# Exploring replacements in a minibinder against TlpA

The target is a bacterial TlpA family protein disulfide reductase.

Target sequence: MRAFLFLTLSLFSGALAALQDSGPAANFTLKSAAGDNVRLSEYRGQVVLINFWASWCGPCRQEMPELEAIHRKYADLGFTVFGVNVEQDRAMADRVLRDIPVSFPILFDDDNRVSELYGVDAMPVTVLVDRGGAIRYLHRGYKPGYEDEYEAQVRTLVKE

Starting minibinder: DSVEALLELIEYVAERYGLGKSAPEAKKYVKEQFKKYGVKKIKDLSEEQRNEIYDNFNKVGPAFAFYFKMFIRRVLA

Predicted complex (target, then binder):
């Protein structure tokens, strides 16, 4: 029966360049919660963890404190986190951020152009970009414990 | 590319994000809209029709709306 295989292919293979785990990270500029425009290409020389999240995503909320911990630990070694919110309306994202405060930039992809550019097809998606702007690691979803893998990868990239 | 693929997407999203109570309504809506529009394939929906479905999903459960948008992008690529 091809129905299940067709569904799987339709869900994930419809993006011809599915989530990319290598190559140059596509550049973007998004407005942050602080009101600044943040451009990925201006972060060359730093390791960037890009986390696509939404307020309706329980696993996204579960990982945010762990991303904050990693952010705080490695910020002085040339590392930052971009929390890219995918929602059109900021209200629910703002509510989550009041309950789970983070110090890293929260960026708003309210028209989903960056989500589309990156081929985001799950929630959350985490992309690690090295100092040269290349995608090095990609993670779909989150379960408790994944943050240890994130941290090990960040540690590898900041030493380069 | 079919209505069936979209119904399966709804089940996937519902299971993953705990929206099982909303899935029957979302599936019923999709079936009704395709019948109303007179189309059988996702690619045959007009932009206005896709926006109408998106807006309804956003009311029922924003996760459905997000996944619908990403799914449509892949089908039309």
């Amino acid at each position: 029966m091809r129905a299940f295989l067709f569904l799987t292919l339709s869900l994930f293979s419809g993006a011809l360049a599915a989530l990319q785990d290598s190559g140059p990270a596509a550049n973007f500029t998004l407005k942050s919660a602080a009101g600044d425009n943040v451009r990925l290409s201006e972060y060359r020389g730093q390791v960037v963890l890009i986390n696509f999240w939404a307020s309706w995503c329980g696993p996204c909320r579960q990982e945010m404190p762990e991303l904050e911990a990693i952010h705080r630990k490695y910020a002085d070694l040339g590392f930052t986190v971009f929390g890219v919110n995918v929602e059109q309306d900021r209200a629910m994202a703002d509510r989550v951020l009041r309950d789970i405060p983070v110090s890293f930039p929260i960026l708003f992809d309210d028209d989903n152009r960056v989500s589309e550019l990156y081929g985001v097809d799950a929630m959350p998606v985490t992309v690690l970009v090295d100092r040269g702007g290349a995608i090095r690691y990609l993670h779909r979803g989150y379960k408790p414990g994944y943050e240890d893998e994130y941290e090990a990868q960040v540690r590898t990239l900041v030493k380069e | 590319d079919s209505v069936e693929a979209l119904l399966e997407l709804i089940e996937y999203v519902a299971e993953r994000y705990g929206l099982g109570k909303s899935a029957p309504e979302a599936k019923k809506y999709v079936k009704e809209q395709f019948k109303k529009y007179g189309v059988k394939k996702i690619k045959d929906l007009s932009e206005e029709q896709r926006n109408e479905i998106y807006d309804n999903f956003n009311k029922v459960g924003p996760a459905f709306a997000f996944y619908f948008k990403m799914f449509i992008r892949r089908v039309l690529a």

Every structure and every change in binding described here is predicted, and none has been measured.

## Round 1: A63L

Binder A63, in helix 4, rests against target W56. Is the A63L variant predicted to strengthen or weaken binding?

It is predicted to weaken it greatly. No reliable bound arrangement emerges, perhaps because leucine needs more room than the tryptophan ring allows. The starting design remains the template, the best design so far, on which each round builds.

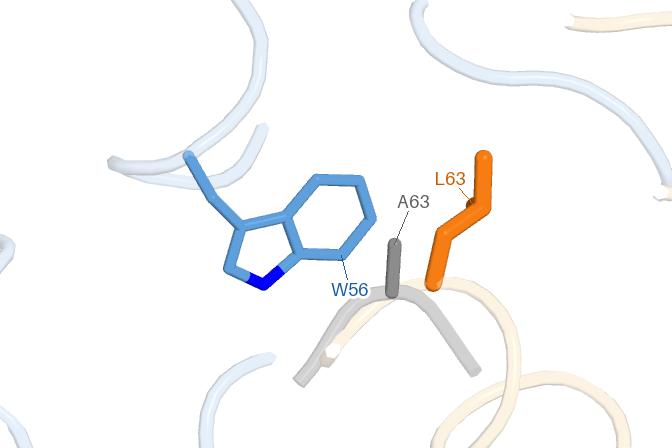
A63L beside target W56, with the old side chain in gray, the new one in orange and the target in blue. Throughout, dashed lines are the polar contacts of just the one model drawn; a bond that most other predictions lack is treated as absent in the text.

## Round 2: F66L, R74N and A77Y

In binder helix 4, F66 lies against target W56, V86, V120 and M123, while R74 touches target L11, F12 and G14 and hydrogen-bonds to the L11 backbone. Binder loop residue A77 has no stable partner. Can you order F66L, R74N and A77Y together without worrying about losing binding?

No, predicted binding drops sharply, and the binder cannot be placed with confidence. Losing phenylalanine's broad hydrophobic surface is a plausible cause, though any of the three could contribute. The template stays.

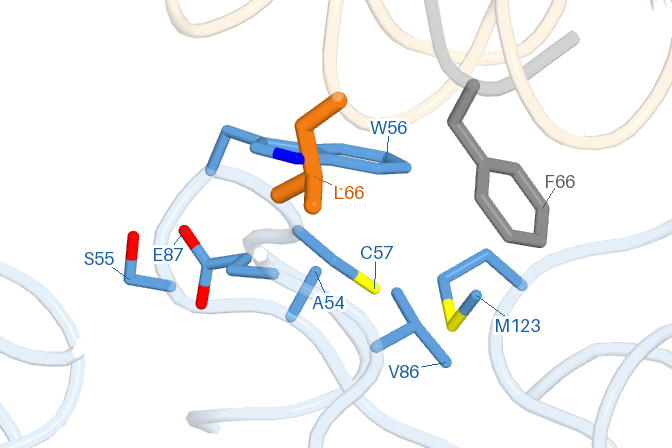
F66L, overlaid on the template's pose, among target residues including W56, V86 and M123.

## Round 3: Y12F, R16T and A63Q

In binder helix 1, Y12 has no lasting contact and R16 hydrogen-bonds to the target's M123 backbone. Binder A63 meets target W56. Would you rate Y12F, R16T and A63Q together as positive, negative or null for affinity?

Negative, by prediction. The binder shifts: its F12 grazes target M1, T16 loses the backbone bond, and Q63 still meets target W56. The lost bond or the added bulk may be responsible. None of the three is kept.

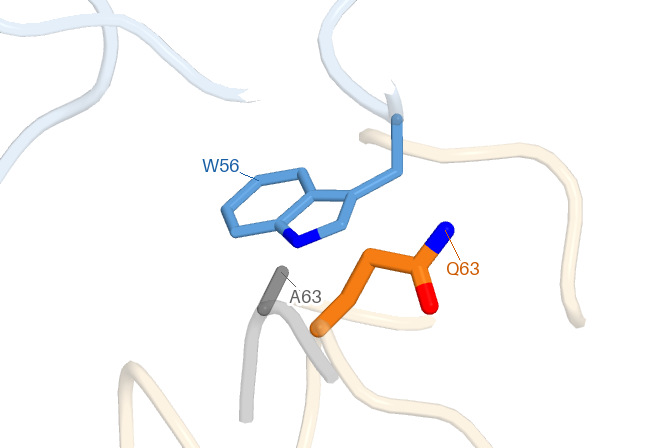
A63Q next to target W56.

## Round 4: Y67R

Binder Y67, in helix 4, presses against target W56 and A122 and hydrogen-bonds to the target's M123 backbone. Should Y67R strengthen or weaken binding?

It is predicted to weaken it severely, leaving no dependable pose. Arginine can donate hydrogen bonds, but its flexible, charged side chain probably cannot replace a ring that both covers nonpolar surface and positions a hydroxyl. The template keeps Y67.

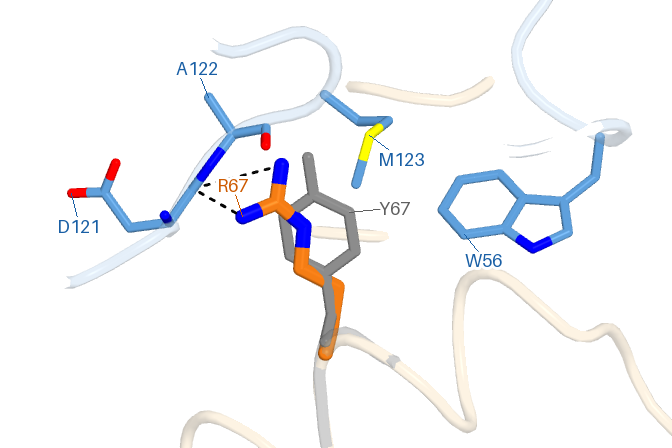
Y67R with target W56, D121, A122 and M123.

## Round 5: Y54Q

Binder Y54, in helix 3, hydrogen-bonds to target Q88. Can you order Y54Q without fear of losing binding?

Yes, predicted binding holds about steady. Q54 finds no regular partner, the pose moves, and binder K69 loses its bond to the target's D111 backbone, so neither bond appears essential here. With no clear gain, the template is unchanged.

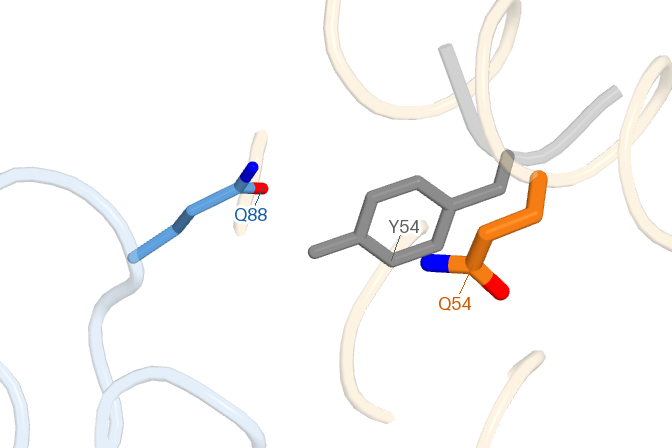
Y54Q near target Q88.

## Round 6: R16I, R73Y and R74V

These binder arginines all hydrogen-bond to target backbone: R16 at M123 and, from helix 4, R73 at E116 and R74 at L11. Is the combination of R16I, R73Y and R74V positive, negative or null for affinity?

Strongly negative, according to the prediction, with no trustworthy pose. Exposed backbone carbonyls suit long hydrogen-bond donors, which these greasier side chains probably cannot imitate. Their individual costs are unknown, and all are dropped.

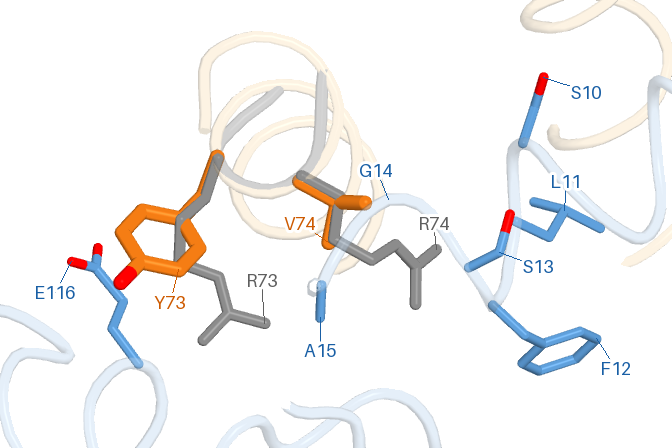
R74V and R73Y, overlaid on the template's pose, with target S10 through A15 and E116.

## Round 7: E8M

Binder E8, in helix 1, has no consistent contact with the target. Is E8M expected to strengthen or weaken binding?

It is expected to weaken it. Binder M8 and L9 reach target F4 and F12, respectively, and new backbone bonds form elsewhere. However, the pose shifts, separating binder Y17 from target W56 and breaking binder K69's bond to target D111. The new contacts seem to displace better ones, and E8 stays.

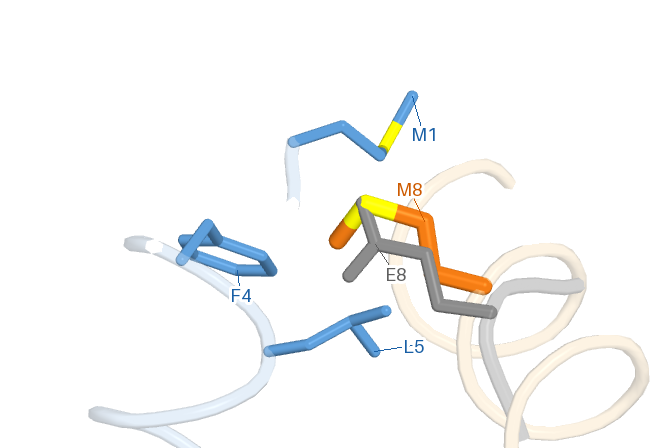
E8M near target M1, F4 and L5, with the old binder overlaid on the new pose.

## Round 8: A5Y, Y67M and R74L

Binder A5, in helix 1, has no steady partner. Binder Y67 engages target W56, A122 and M123, and binder R74 engages target L11, F12 and G14. Could you order A5Y, Y67M and R74L together and expect to keep binding?

No, computed binding falls steeply. In an altered pose, binder Y5, M67 and L74 meet target L5, D121 and L16, respectively. Helix 1 gains further packing, but this apparently cannot offset losses that include Y67's ring contacts and several backbone bonds. The template stands.

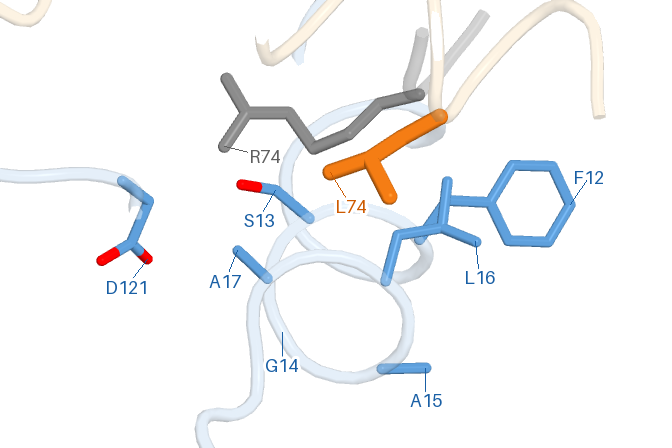
R74L with target F12 through A17 and D121.

## Round 9: M70G

Binder M70, in helix 4, only brushes target N112, S115, E116 and V120. How would you rate M70G for affinity: positive, negative or null?

Negative, and by a large predicted margin. G70 just skims target E116. As the pose moves, binder R74 gains a salt bridge to that glutamate, while binder Y17 and K69 lose their holds on target W56 and D111. Glycine removes the side chain and tends to loosen helices, so both packing and shape may suffer. M70 is retained.

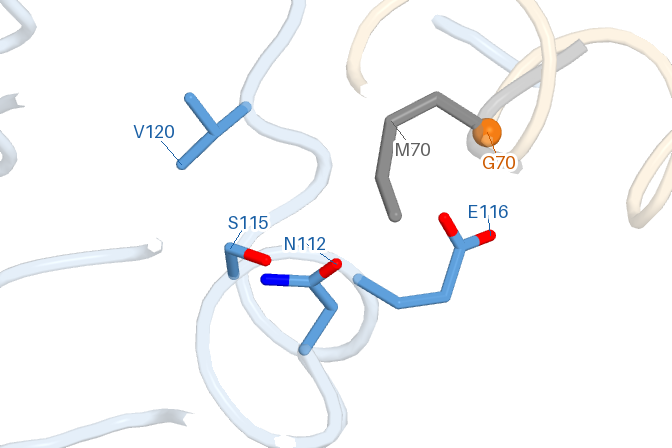
M70G facing target N112, S115, E116 and V120.

## Round 10: K69R

Binder K69, in helix 4, leans on target N112 and hydrogen-bonds to it and to the target's D111 backbone. Is K69R predicted to strengthen or weaken binding?

It is predicted to strengthen it. R69 keeps both interactions with target N112, and binder R73 takes over the bond to target D111. Arginine preserves the charge while offering a wider hydrogen-bonding group, which may suit this polar loop. The K69R variant becomes the template.

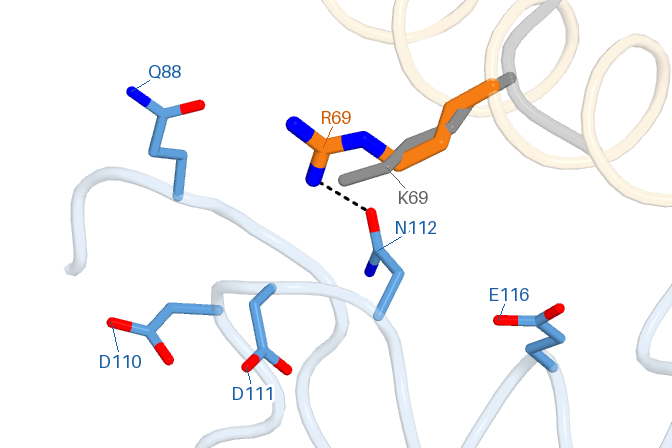
K69R among target Q88, D110, D111, N112 and E116.

## Round 11: L9A

Binder L9, in helix 1, makes no sustained contact with the target. Can you order L9A without putting binding at risk?

No, a large drop is predicted. Binder A9 grazes target F4, binder M70 settles on target E116, and binder R74 bonds to the target's G119 backbone. These gains do not explain the loss; leucine may support the binder's own fold. The replacement is discarded.

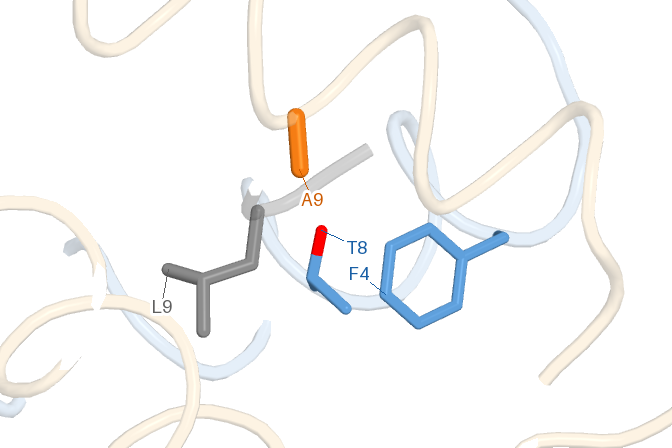
L9A near target F4 and T8.

## Round 12: R74Q

In the current template, binder R74 lightly touches target S13, L16, A17 and G119. Would you call R74Q positive, negative or null for affinity?

Negative, in the prediction. Q74 makes only glancing contact with target G119 and D121. Glutamine is shorter and neutral, so it may give up useful reach and attraction to the nearby aspartate. The template keeps R74.

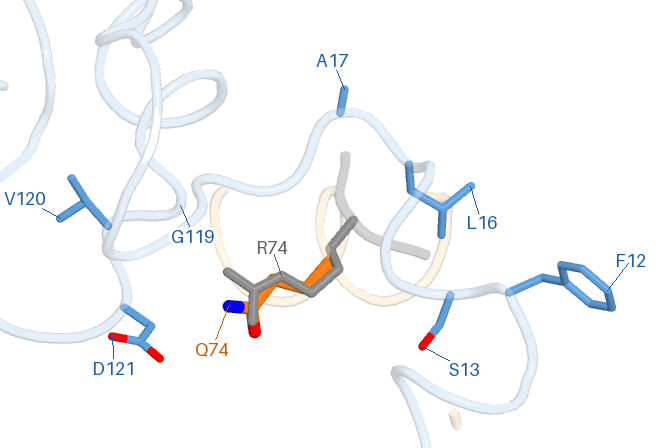
R74Q with target residues including S13, L16, G119 and D121.

## Round 13: A63L

Binder A63 still sits against target W56, now in a template carrying R69. Should A63L strengthen or weaken binding in this setting?

It is again predicted to weaken it greatly, with no convincing pose, and is not adopted. The same result in two backgrounds supports the idea that space beside the tryptophan is tight.

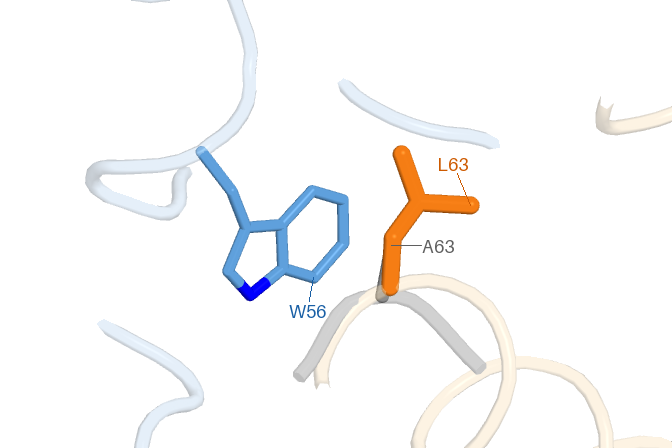
A63L alongside target W56.

## Round 14: E11D, R69K and M70A

Binder E11, in helix 1, has no stable partner. Binder R69 bonds to target N112, and binder M70 now rests on target N112 and S115. Can you order E11D, R69K and M70A together without concern for binding?

No, binding is expected to drop. Binder D11 remains unengaged, K69 bonds to target N112 and forms a salt bridge with target E116, and A70 meets target D121. The shifted pose adds other hydrogen bonds, but binder F66 leaves target N112 and S115, and binder R73 releases target D111. Undoing K69R and shortening M70 may both contribute. The template is unchanged.

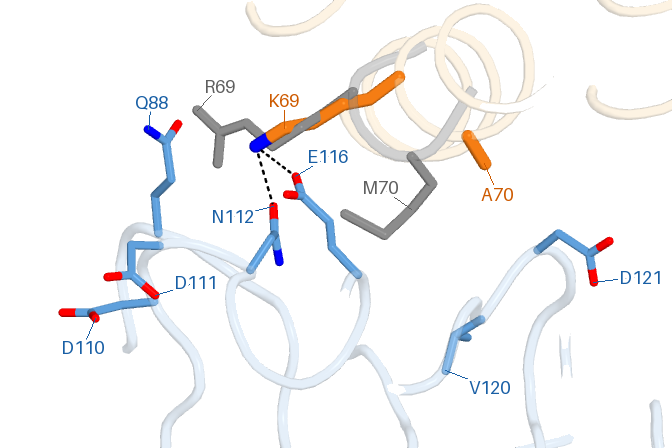
R69K and M70A with target residues including D111, N112, E116 and D121.

## Round 15: L9F

Binder L9 has no regular target partner in the template. Is the larger, aromatic L9F positive, negative or null for affinity?

Negative, as modelled. F9 finds no partner either, and the pose changes. Binder Y17 trades target W56 for A122, while binder R16 loses its bond to target M123. The ring may disturb how helix 1 sits, and it is not kept.

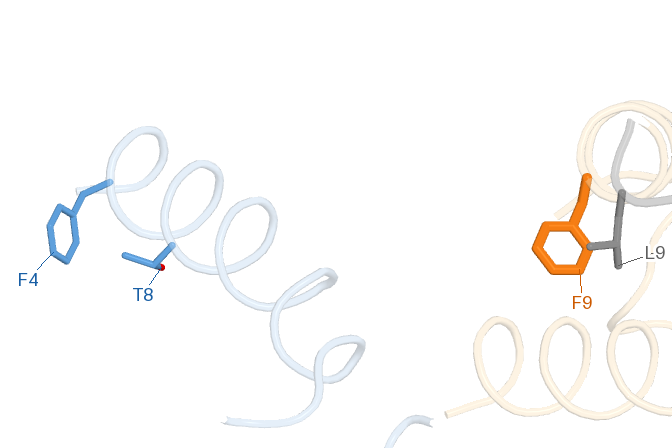
L9F near target F4 and T8.

## Round 16: L9V, Y29F and N58L

Binder L9 in helix 1 and Y29 in helix 2 lack lasting target contacts, while N58 in helix 3 brushes target Q88. Are L9V, Y29F and N58L together predicted to strengthen or weaken binding?

They are predicted to strengthen it. Binder V9 grazes target T8, F29 stays unengaged, L58 still skims target Q88, and F66 loses its packing against target S115. The contacts do not explain the gain. Better packing within the binder is possible, but no single replacement can be credited. All three enter the template.

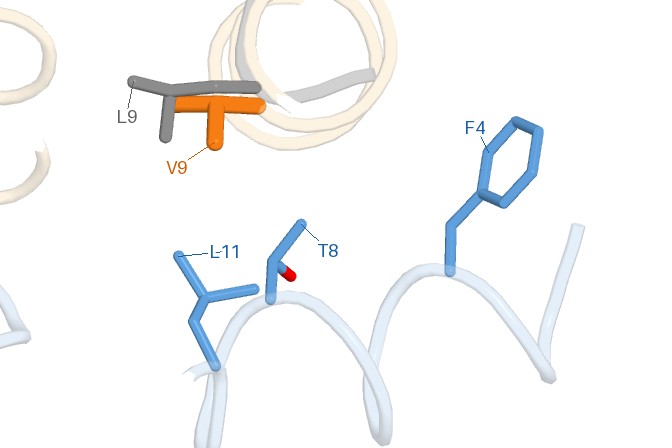
L9V with target F4, T8 and L11.

## The resulting design

The best design overall carries L9V, Y29F, N58L and K69R. It is predicted to bind far better than the starting design, and its interface is modelled with confidence.

Final sequence: DSVEALLEVIEYVAERYGLGKSAPEAKKFVKEQFKKYGVKKIKDLSEEQRNEIYDNFLKVGPAFAFYFRMFIRRVLA

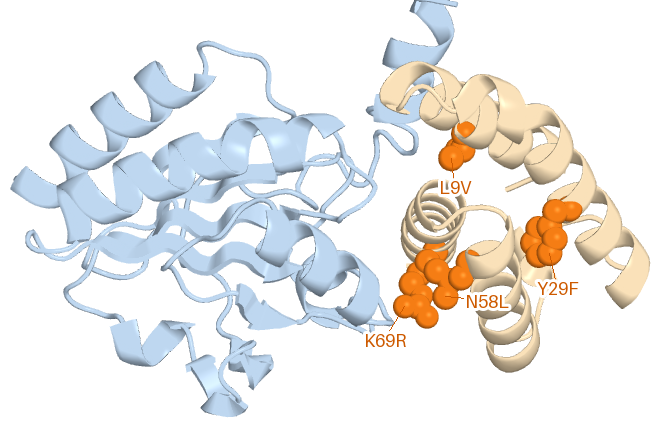
The whole final complex, with the target in pale blue, the binder in pale orange and the side chains that differ from the start as orange spheres.

## What this target wants from a binder

The predictions favor a snug, largely aromatic cluster around target W56, formed by binder Y17, P62, A63, F66 and Y67. Both tyrosines also hydrogen-bond to the target's M123 backbone. Single replacements support a small residue at 63 and tyrosine at 67, while the case for F66 rests on its contacts and a combined variant.

Beside this cluster, they favor long, positively charged hydrogen-bond donors. Binder R69 engages target N112, binder R73 reaches the target's D111 and N112 backbone and pairs with target E116, and binder R74 bonds to the target's G119 backbone and pairs with target D121. Among these arginines, M70 supplies a long nonpolar side chain against target S115 and E116. Binder position 9 seems to prefer a medium, branched side chain such as leucine or valine, despite little direct contact.

The predictions argue against bulk at binder position 63, arginine at 67, glycine at 70, a neutral residue at 74, and alanine or phenylalanine at 9. They also discourage adding peripheral contacts that draw binder Y17 away from target W56.